Side-chain preferences of an antibody against a streptococcal helix-turn-helix regulator

A tryptophan in the N-terminal helix was the most distinctive residue of the site studied on this target, a helix-turn-helix transcriptional regulator from Streptococcus hyointestinalis. The structures and binding effects described here were all computed, and none was measured.

Target sequence: MGNFLESLSEWIKQTVKAAIKELLDLERAKDGNGLMNIKETCEFLGISTSCFEEHYRYKAGFPKELPAKRWSRYAIIEWLKRQY

Starting antibody Fv: VH: EVQLVESGAEVKKPGASVKVSCKASGYTFLLSFMHWVRQAPGQRLEWMGWILAGSGETKYSQKFQDRVTITRDTSASTAYMELSSLRSEDTAIYYCARAPLLFLPDFPVKGAFAMDYWGQGTLVTVSS VL: QSALTQPASVSGSPGQSITISCTGTSSNIGASGLVSWFQQHPGKAPKLMLYDVSKRPSGVSSRFSGSKSGNTASLTISGLQAEDEADYYCSSLASDLTIVFGGGTKLTVL

Here is the predicted structure of the unmutated complex.
Amino acid sequence: MGNFLESLSEWIKQTVKAAIKELLDLERAKDGNGLMNIKETCEFLGISTSCFEEHYRYKAGFPKELPAKRWSRYAIIEWLKRQY
Amino acid sequence: EVQLVESGAEVKKPGASVKVSCKASGYTFLLSFMHWVRQAPGQRLEWMGWILAGSGETKYSQKFQDRVTITRDTSASTAYMELSSLRSEDTAIYYCARAPLLFLPDFPVKGAFAMDYWGQGTLVTVSS
Amino acid sequence: QSALTQPASVSGSPGQSITISCTGTSSNIGASGLVSWFQQHPGKAPKLMLYDVSKRPSGVSSRFSGSKSGNTASLTISGLQAEDEADYYCSSLASDLTIVFGGGTKLTVL
């Protein structure tokens, strides 16, 4: 009865893994070490600030907030890789 | 800020094709779907299809699958919708709309299909 | 495939609450459980008001709430205001991974 939702969840996970791999490849081709403020971080993740605060910012294992409320782009991509 | 900027209005004759572009900015294009939705004057919204920006995989509405092609250019962060064999009933505003792709413990998979940002729409007029 | 069923119109007075229904089938709302609601003012693109039945994106008033029972979802707007006058569309994910919209509901604020 729940096979559709299970299949959807698995398909989404595999799709995100592929996208994360491509993001990592693109980041290695760039400057390699960008720091992002909260607005830039939310833009990078494609989410609102409210969503970031609720689901990501304080989540155990999410990349550590650096002084002046900044986050490493590379660290966020590595974190994303570990989630899928 | 997330923005979706669509190409300009088009006037076409029956039998022609149209290709509408949707340039995305303010988010990571690869972590999203792009949907195409049209609306004829005074009519309801009609979903045409989606593309996964990362892989290029597509899904089409059965109504449009024989005439629509959705593509993207990852280096330009741009999605395209091409509709062929145009008829007068294809006169409509064509919207692109983004949906996020992330699946995380606190971000339910069900949010992956929420069309949270829309382009302004592209008017395509098909007249003889 | 099949459109989700919405009433063609609803009306209410300022300050009142109204509810718009959205009925699907076992192949869409009944399969995914996903429902989104969109507000569309004339000449404007649709705006996402709710997703996953009841969740509000940032910037959407708490006057907008949602629920689902079986294959029927509901949008409730409390404290009705003049600017709420618009067309409202529901959507869902079907079991074949396509999106289906409702036929739309015109809300009039009297």

Numbering ran sequentially along each chain, without an antibody scheme. Initially, heavy-chain F33, W50 and L52 gathered around target W11, while CDR-H3 reached target L8, I12, W79 and L80. Each variant was built on, and compared with, the best design so far, called the baseline.

1. With heavy-chain F to Y at position 103 and light-chain S to N at position 58, the antibody was predicted to bind about equally well. Neither ring at heavy-chain 103 held a steady contact. Light-chain N58 turned a glancing contact into a hydrogen bond with target S48, without evident benefit, and the baseline stood.

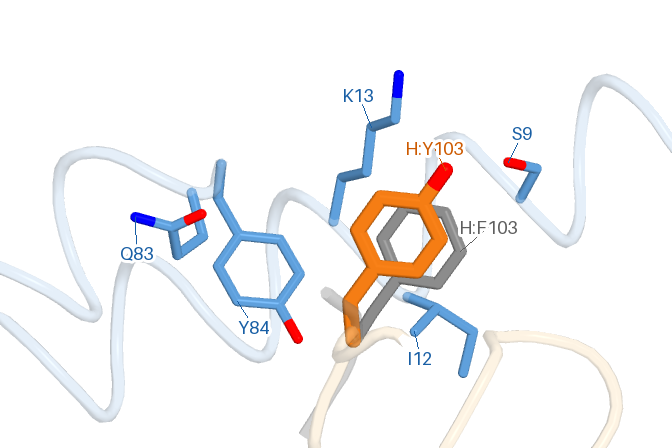
Heavy-chain F to Y at position 103 near target I12, K13 and Y84, with the old side chain gray, the new one orange and target residues blue. Dashes in these pictures mark polar contacts in a single prediction; a bond that most other predictions lack is treated as absent in the text.

2. Per the model, heavy-chain G to Y at position 26 and G to E at position 54 probably enhanced recognition. The glycines had only grazed the target. Heavy-chain Y26 now rested against target E43, and heavy-chain E54 against target A18 and A19. The added contact presumably outweighed the like charge of nearby target E22, and both swaps were kept.

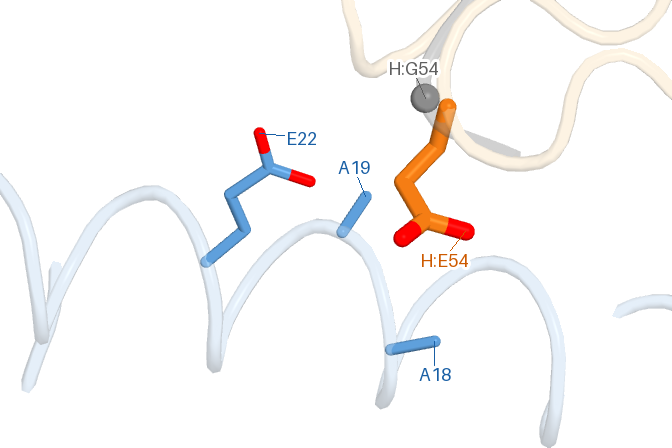
Heavy-chain G to E at position 54, with target A18, A19 and E22.

3. For heavy-chain F to L at position 103 with light-chain L to K at position 93, predicted binding was far looser. Heavy-chain 103 still lacked a steady contact. The lysine pressed against target L8, which the leucine had only brushed, and a charge beside this nonpolar surface may have been costly. Both were discarded.

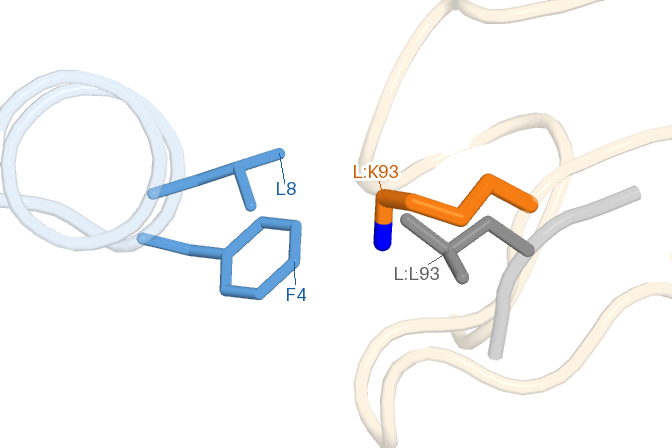
Light-chain L to K at position 93, with target F4 and L8.

4. Introducing heavy-chain T to R at position 28 and P to T at position 105 brought a predicted decline, and neither was kept. Heavy-chain R28 touched target L23 and F44 but lacked the threonine's hydrogen bond to the F44 backbone, and probably met repulsion from target K30 and R73. Heavy-chain 105 lost its faint contact with target Y56.

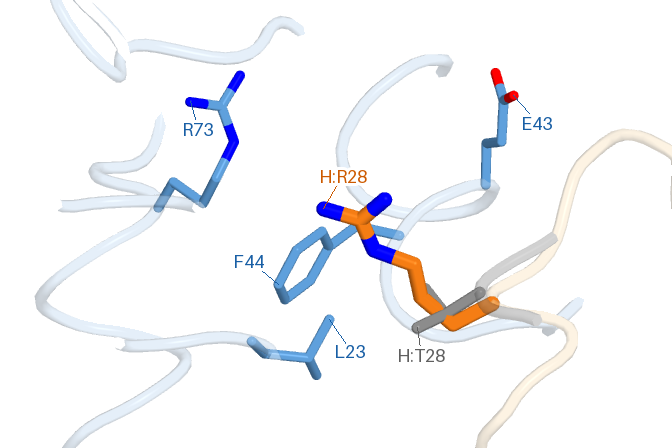
Heavy-chain T to R at position 28, with target L23, F44 and R73.

5. It seemed that heavy-chain D to F at position 106 and light-chain L to I at position 93 left predicted affinity far higher, and both entered the baseline. Direct contacts explained little: the phenylalanine merely grazed target Y84, which the aspartate had not steadily reached, and the isoleucine drew away from target F4 and L8. The interface may have settled more closely elsewhere, as heavy-chain L104 gained target L45 and light-chain S32 gained target F4.

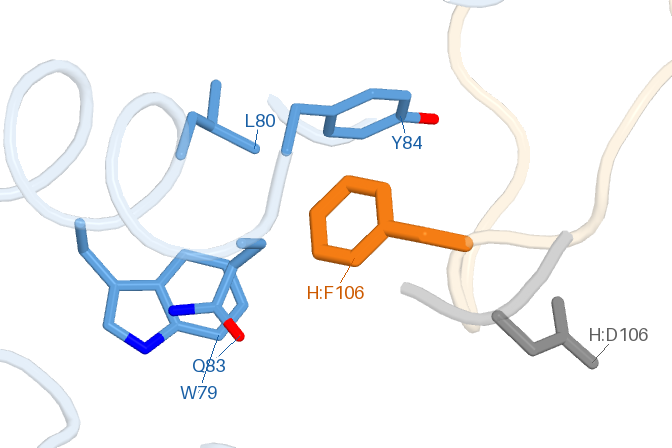
Heavy-chain D to F at position 106, with target W79, L80 and Y84.

6. With heavy-chain Y to G at position 26 and V to S at position 109, the antibody was expected to bind worse. Glycine gave up most of the contact with target E43. The valine had lain against target L8, S9 and I12, whereas the smaller, polar serine only skimmed I12. Either loss could have mattered, and the baseline stood.

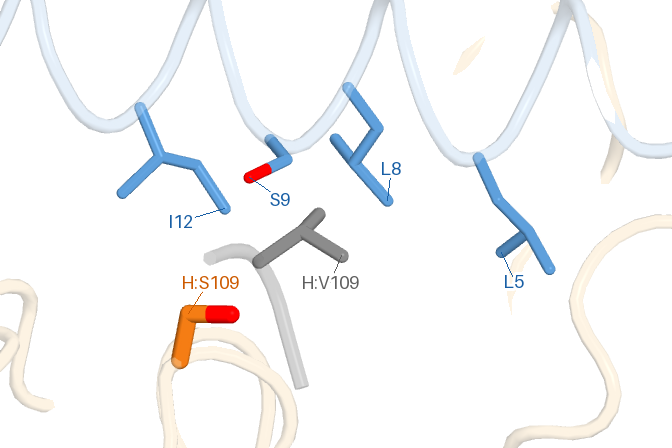
Heavy-chain V to S at position 109, with target L8, S9 and I12.

7. In the model, heavy-chain T to S at position 28 and F to Y at position 106 probably impaired recognition. Despite its hydroxyl, the serine lost the hydrogen bond to target F44, along with contact to target L23, suggesting that threonine's methyl helped position it. The tyrosine no longer reached target Y84. Neither was retained.

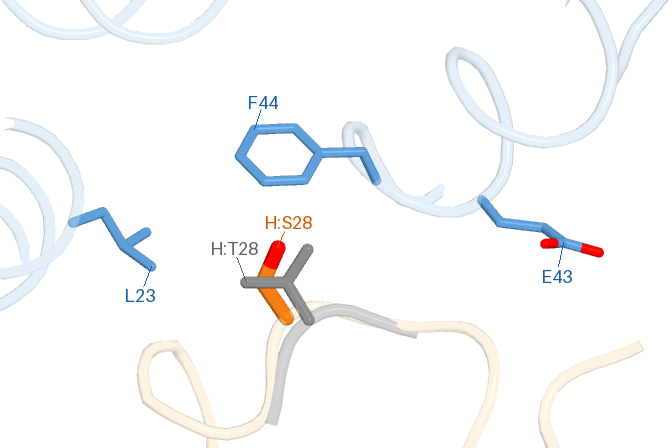
Heavy-chain T to S at position 28, with target L23, E43 and F44.

8. For heavy-chain T to A at position 28 with light-chain S to D at position 95, modelled binding was looser, so the baseline stood. Alanine touched target F44 but had no hydroxyl to bond with its backbone, and lost target L23. Light-chain 95 still met target F4, now placing a charge beside that ring.

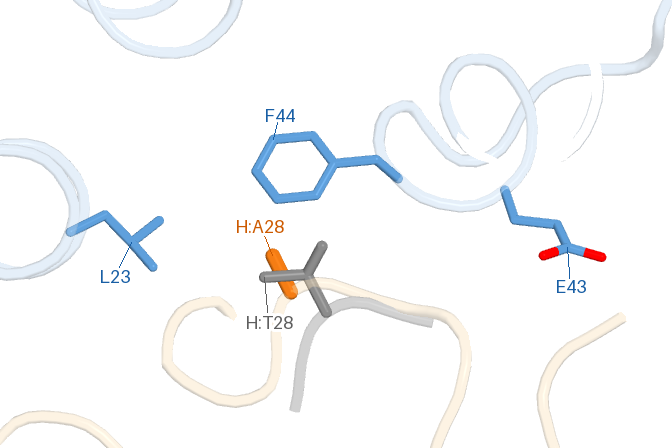
Heavy-chain T to A at position 28, with target L23, E43 and F44.

9. Introducing heavy-chain Y to R at position 26 and L to F at position 31, with light-chain S to G at position 32 and I to L at position 93, gave a predicted improvement. Heavy-chain L31 had met target A19 and L23; the larger ring also reached I20, F44 and L80, apparently filling a hydrophobic recess between helices. Heavy-chain R26 kept contact with target E43, now with a complementary charge, while both light-chain residues only brushed target F4 and its neighbours. All four were carried forward, their contributions unseparated.

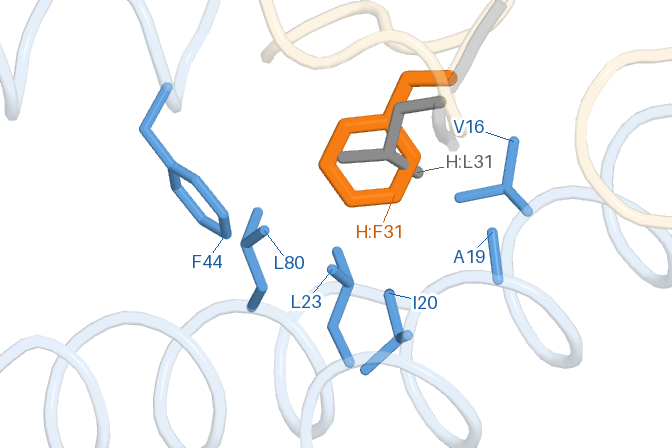
Heavy-chain L to F at position 31, with target A19, I20, L23, F44 and L80.

10. Heavy-chain L to E at position 102 and light-chain S to T at position 95 appeared to lower computed affinity, and were dropped. The leucine had nestled against target L45, L80 and Y84, whereas glutamate, probably ill suited to that nonpolar patch, only grazed I12 and Y84. The threonine's closer contact with target F4 did not compensate.

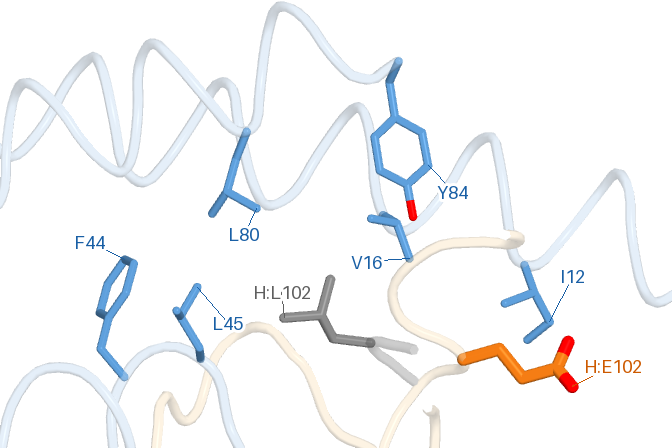
Heavy-chain L to E at position 102, with target L45, L80 and Y84.

11. With heavy-chain F to Y at position 106 and light-chain G to W at position 32, the antibody was predicted to bind worse. The tyrosine lost the contacts that phenylalanine by now made with target K13 and Y84. Tryptophan covered target F4, L5 and L8 as glycine could not, but light-chain L97 lost target F4. The baseline stood.

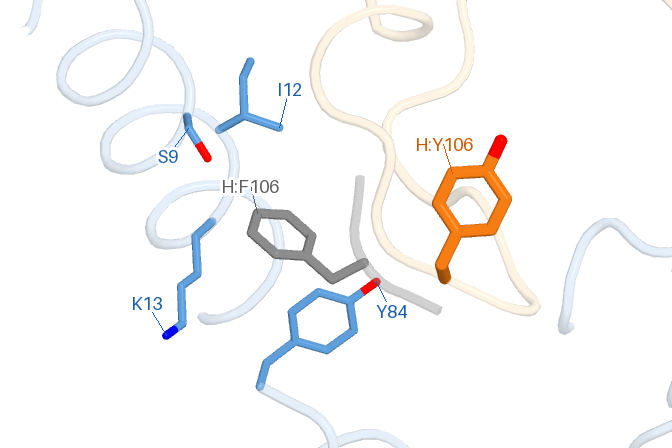
Heavy-chain F to Y at position 106, with target K13 and Y84.

12. According to the model, heavy-chain T to I at position 28 and E to M at position 54 probably impaired recognition severely. Isoleucine met target L23 and F44 but could not supply the hydrogen bond. Methionine removed the like-charge pairing and added contact with target T15 and E22, so the contacts hardly explained the size of the drop. Both were rejected.

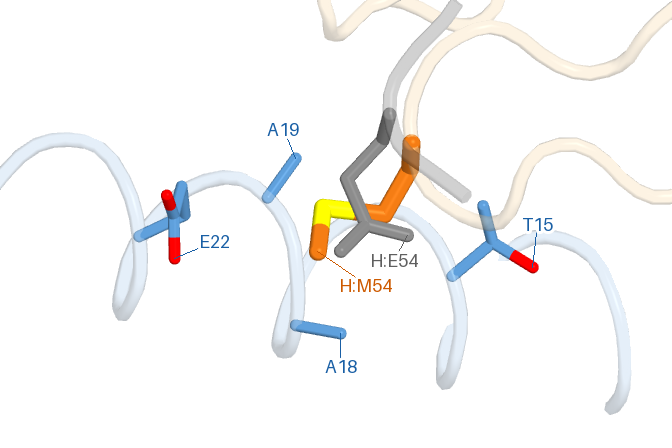
Heavy-chain E to M at position 54, with target T15, A18, A19 and E22.

13. For heavy-chain F to V at position 31 with light-chain L to F at position 34, looser binding was predicted, and neither was kept. Valine retained target A19 and L23 but lost I20, F44 and L80, presumably being too short for the recess. Firmer contact between light-chain 34 and target L8 did not offset this.

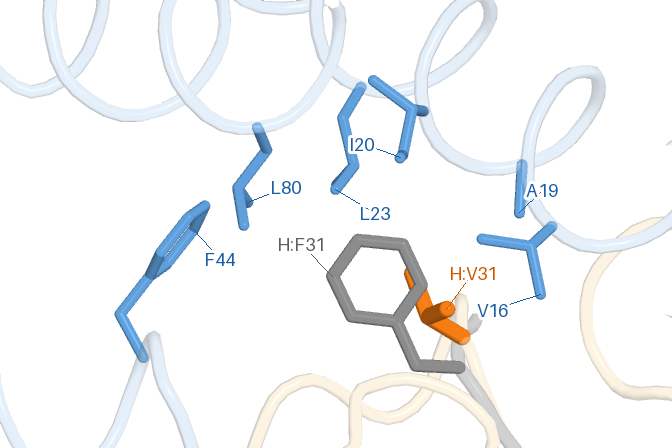
Heavy-chain F to V at position 31, with target A19, I20, L23, F44 and L80.

14. Introducing heavy-chain P to S at position 108 and light-chain G to W at position 32 produced a modelled decline. Serine lost the proline's contacts with target S9 and I12 and may have loosened CDR-H3, since heavy-chain F103 and F106 both let go of target Y84. Tryptophan again covered target F4, L5 and L8, but the baseline stood.

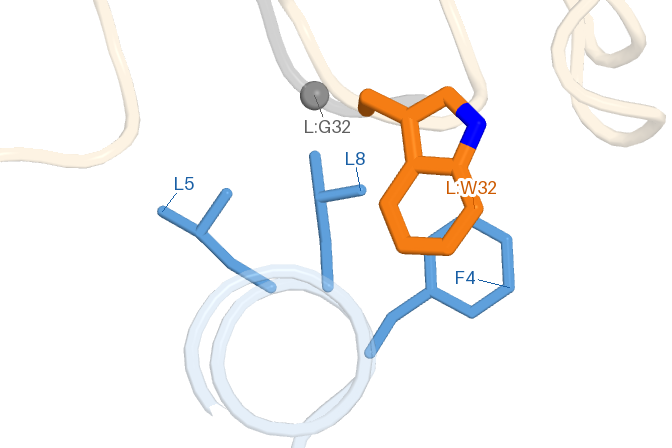
Light-chain G to W at position 32, with target F4, L5 and L8.

15. Heavy-chain T to S at position 28, F to A at position 33 and E to L at position 54, with light-chain A to D at position 31, seemed to leave predicted affinity far lower. The serine lost target F44, the alanine lost target W11, and the leucine kept target A19 but not A18. Light-chain 31 remained peripheral, near target F4. None was retained.

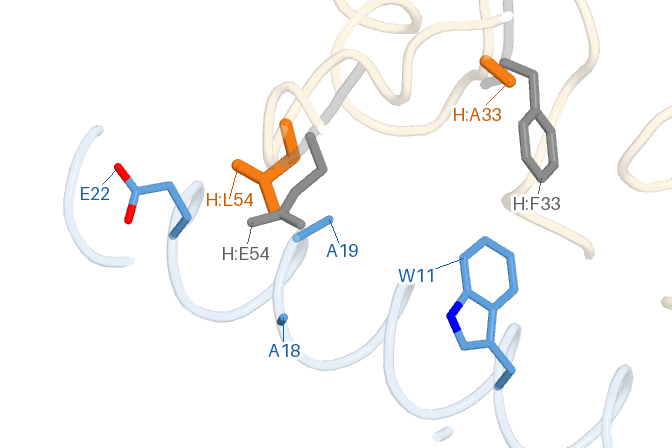
Heavy-chain E to L at position 54 and F to A at position 33, with target W11, A18, A19 and E22.

16. With only heavy-chain T to S at position 28 and E to L at position 54, the antibody was again expected to bind far worse, so this pair sufficed for a large drop. The serine bonded through its backbone to target E43 instead of bonding to F44, and the leucine again missed target A18. As in variant 15, heavy-chain L30 lost target E22 and L23, suggesting a displaced CDR-H1. The baseline stood.

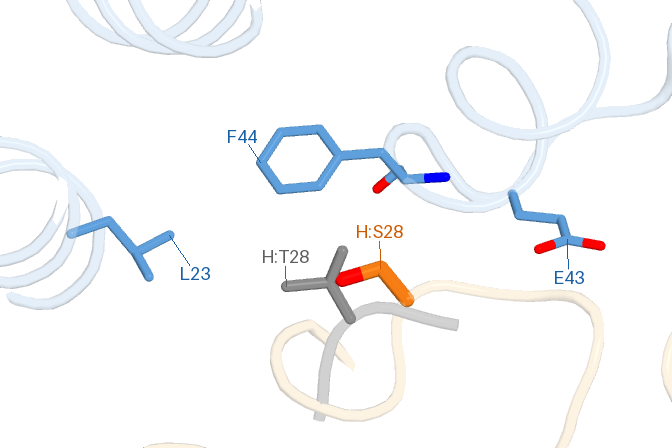
Heavy-chain T to S at position 28, with target L23, E43 and F44.

Variant 9 was the best overall, with a confidently modelled interface and far better predicted binding than the start. It differed from the start by heavy-chain R26, F31, E54 and F106 and light-chain G32.

Final design: VH: EVQLVESGAEVKKPGASVKVSCKASRYTFLFSFMHWVRQAPGQRLEWMGWILAESGETKYSQKFQDRVTITRDTSASTAYMELSSLRSEDTAIYYCARAPLLFLPFFPVKGAFAMDYWGQGTLVTVSS VL: QSALTQPASVSGSPGQSITISCTGTSSNIGAGGLVSWFQQHPGKAPKLMLYDVSKRPSGVSSRFSGSKSGNTASLTISGLQAEDEADYYCSSLASDLTIVFGGGTKLTVL

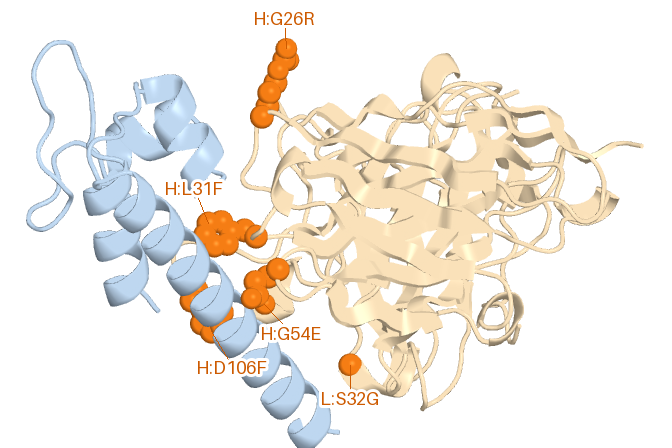
The whole final complex, with the target pale blue, the antibody pale orange and side chains differing from the start as orange spheres.

Because swaps were always combined, preferences at single positions remained inferences. The predictions favored a largely hydrophobic heavy-chain surface: phenylalanine at 31 for the recess around target I20, F44 and L80, leucines at 102 and 104 against target L45 and L80, and phenylalanine at 106 beside target K13 and Y84. Heavy-chain F33, W50 and F113 flanked target W11, while heavy-chain P108 and V109 lined the same helix. Among polar heavy-chain residues, they favored threonine at 28, bonded to the target F44 backbone, glutamate at 54 despite target E22, and a large side chain at 26 against target E43. They disfavored replacing heavy-chain T28, shrinking heavy-chain F31, tyrosine at heavy-chain 106, serine at heavy-chain 108 or 109, and charges against the nonpolar patches. Extra light-chain bulk around target F4 and L8 added contacts, but never accompanied a predicted gain.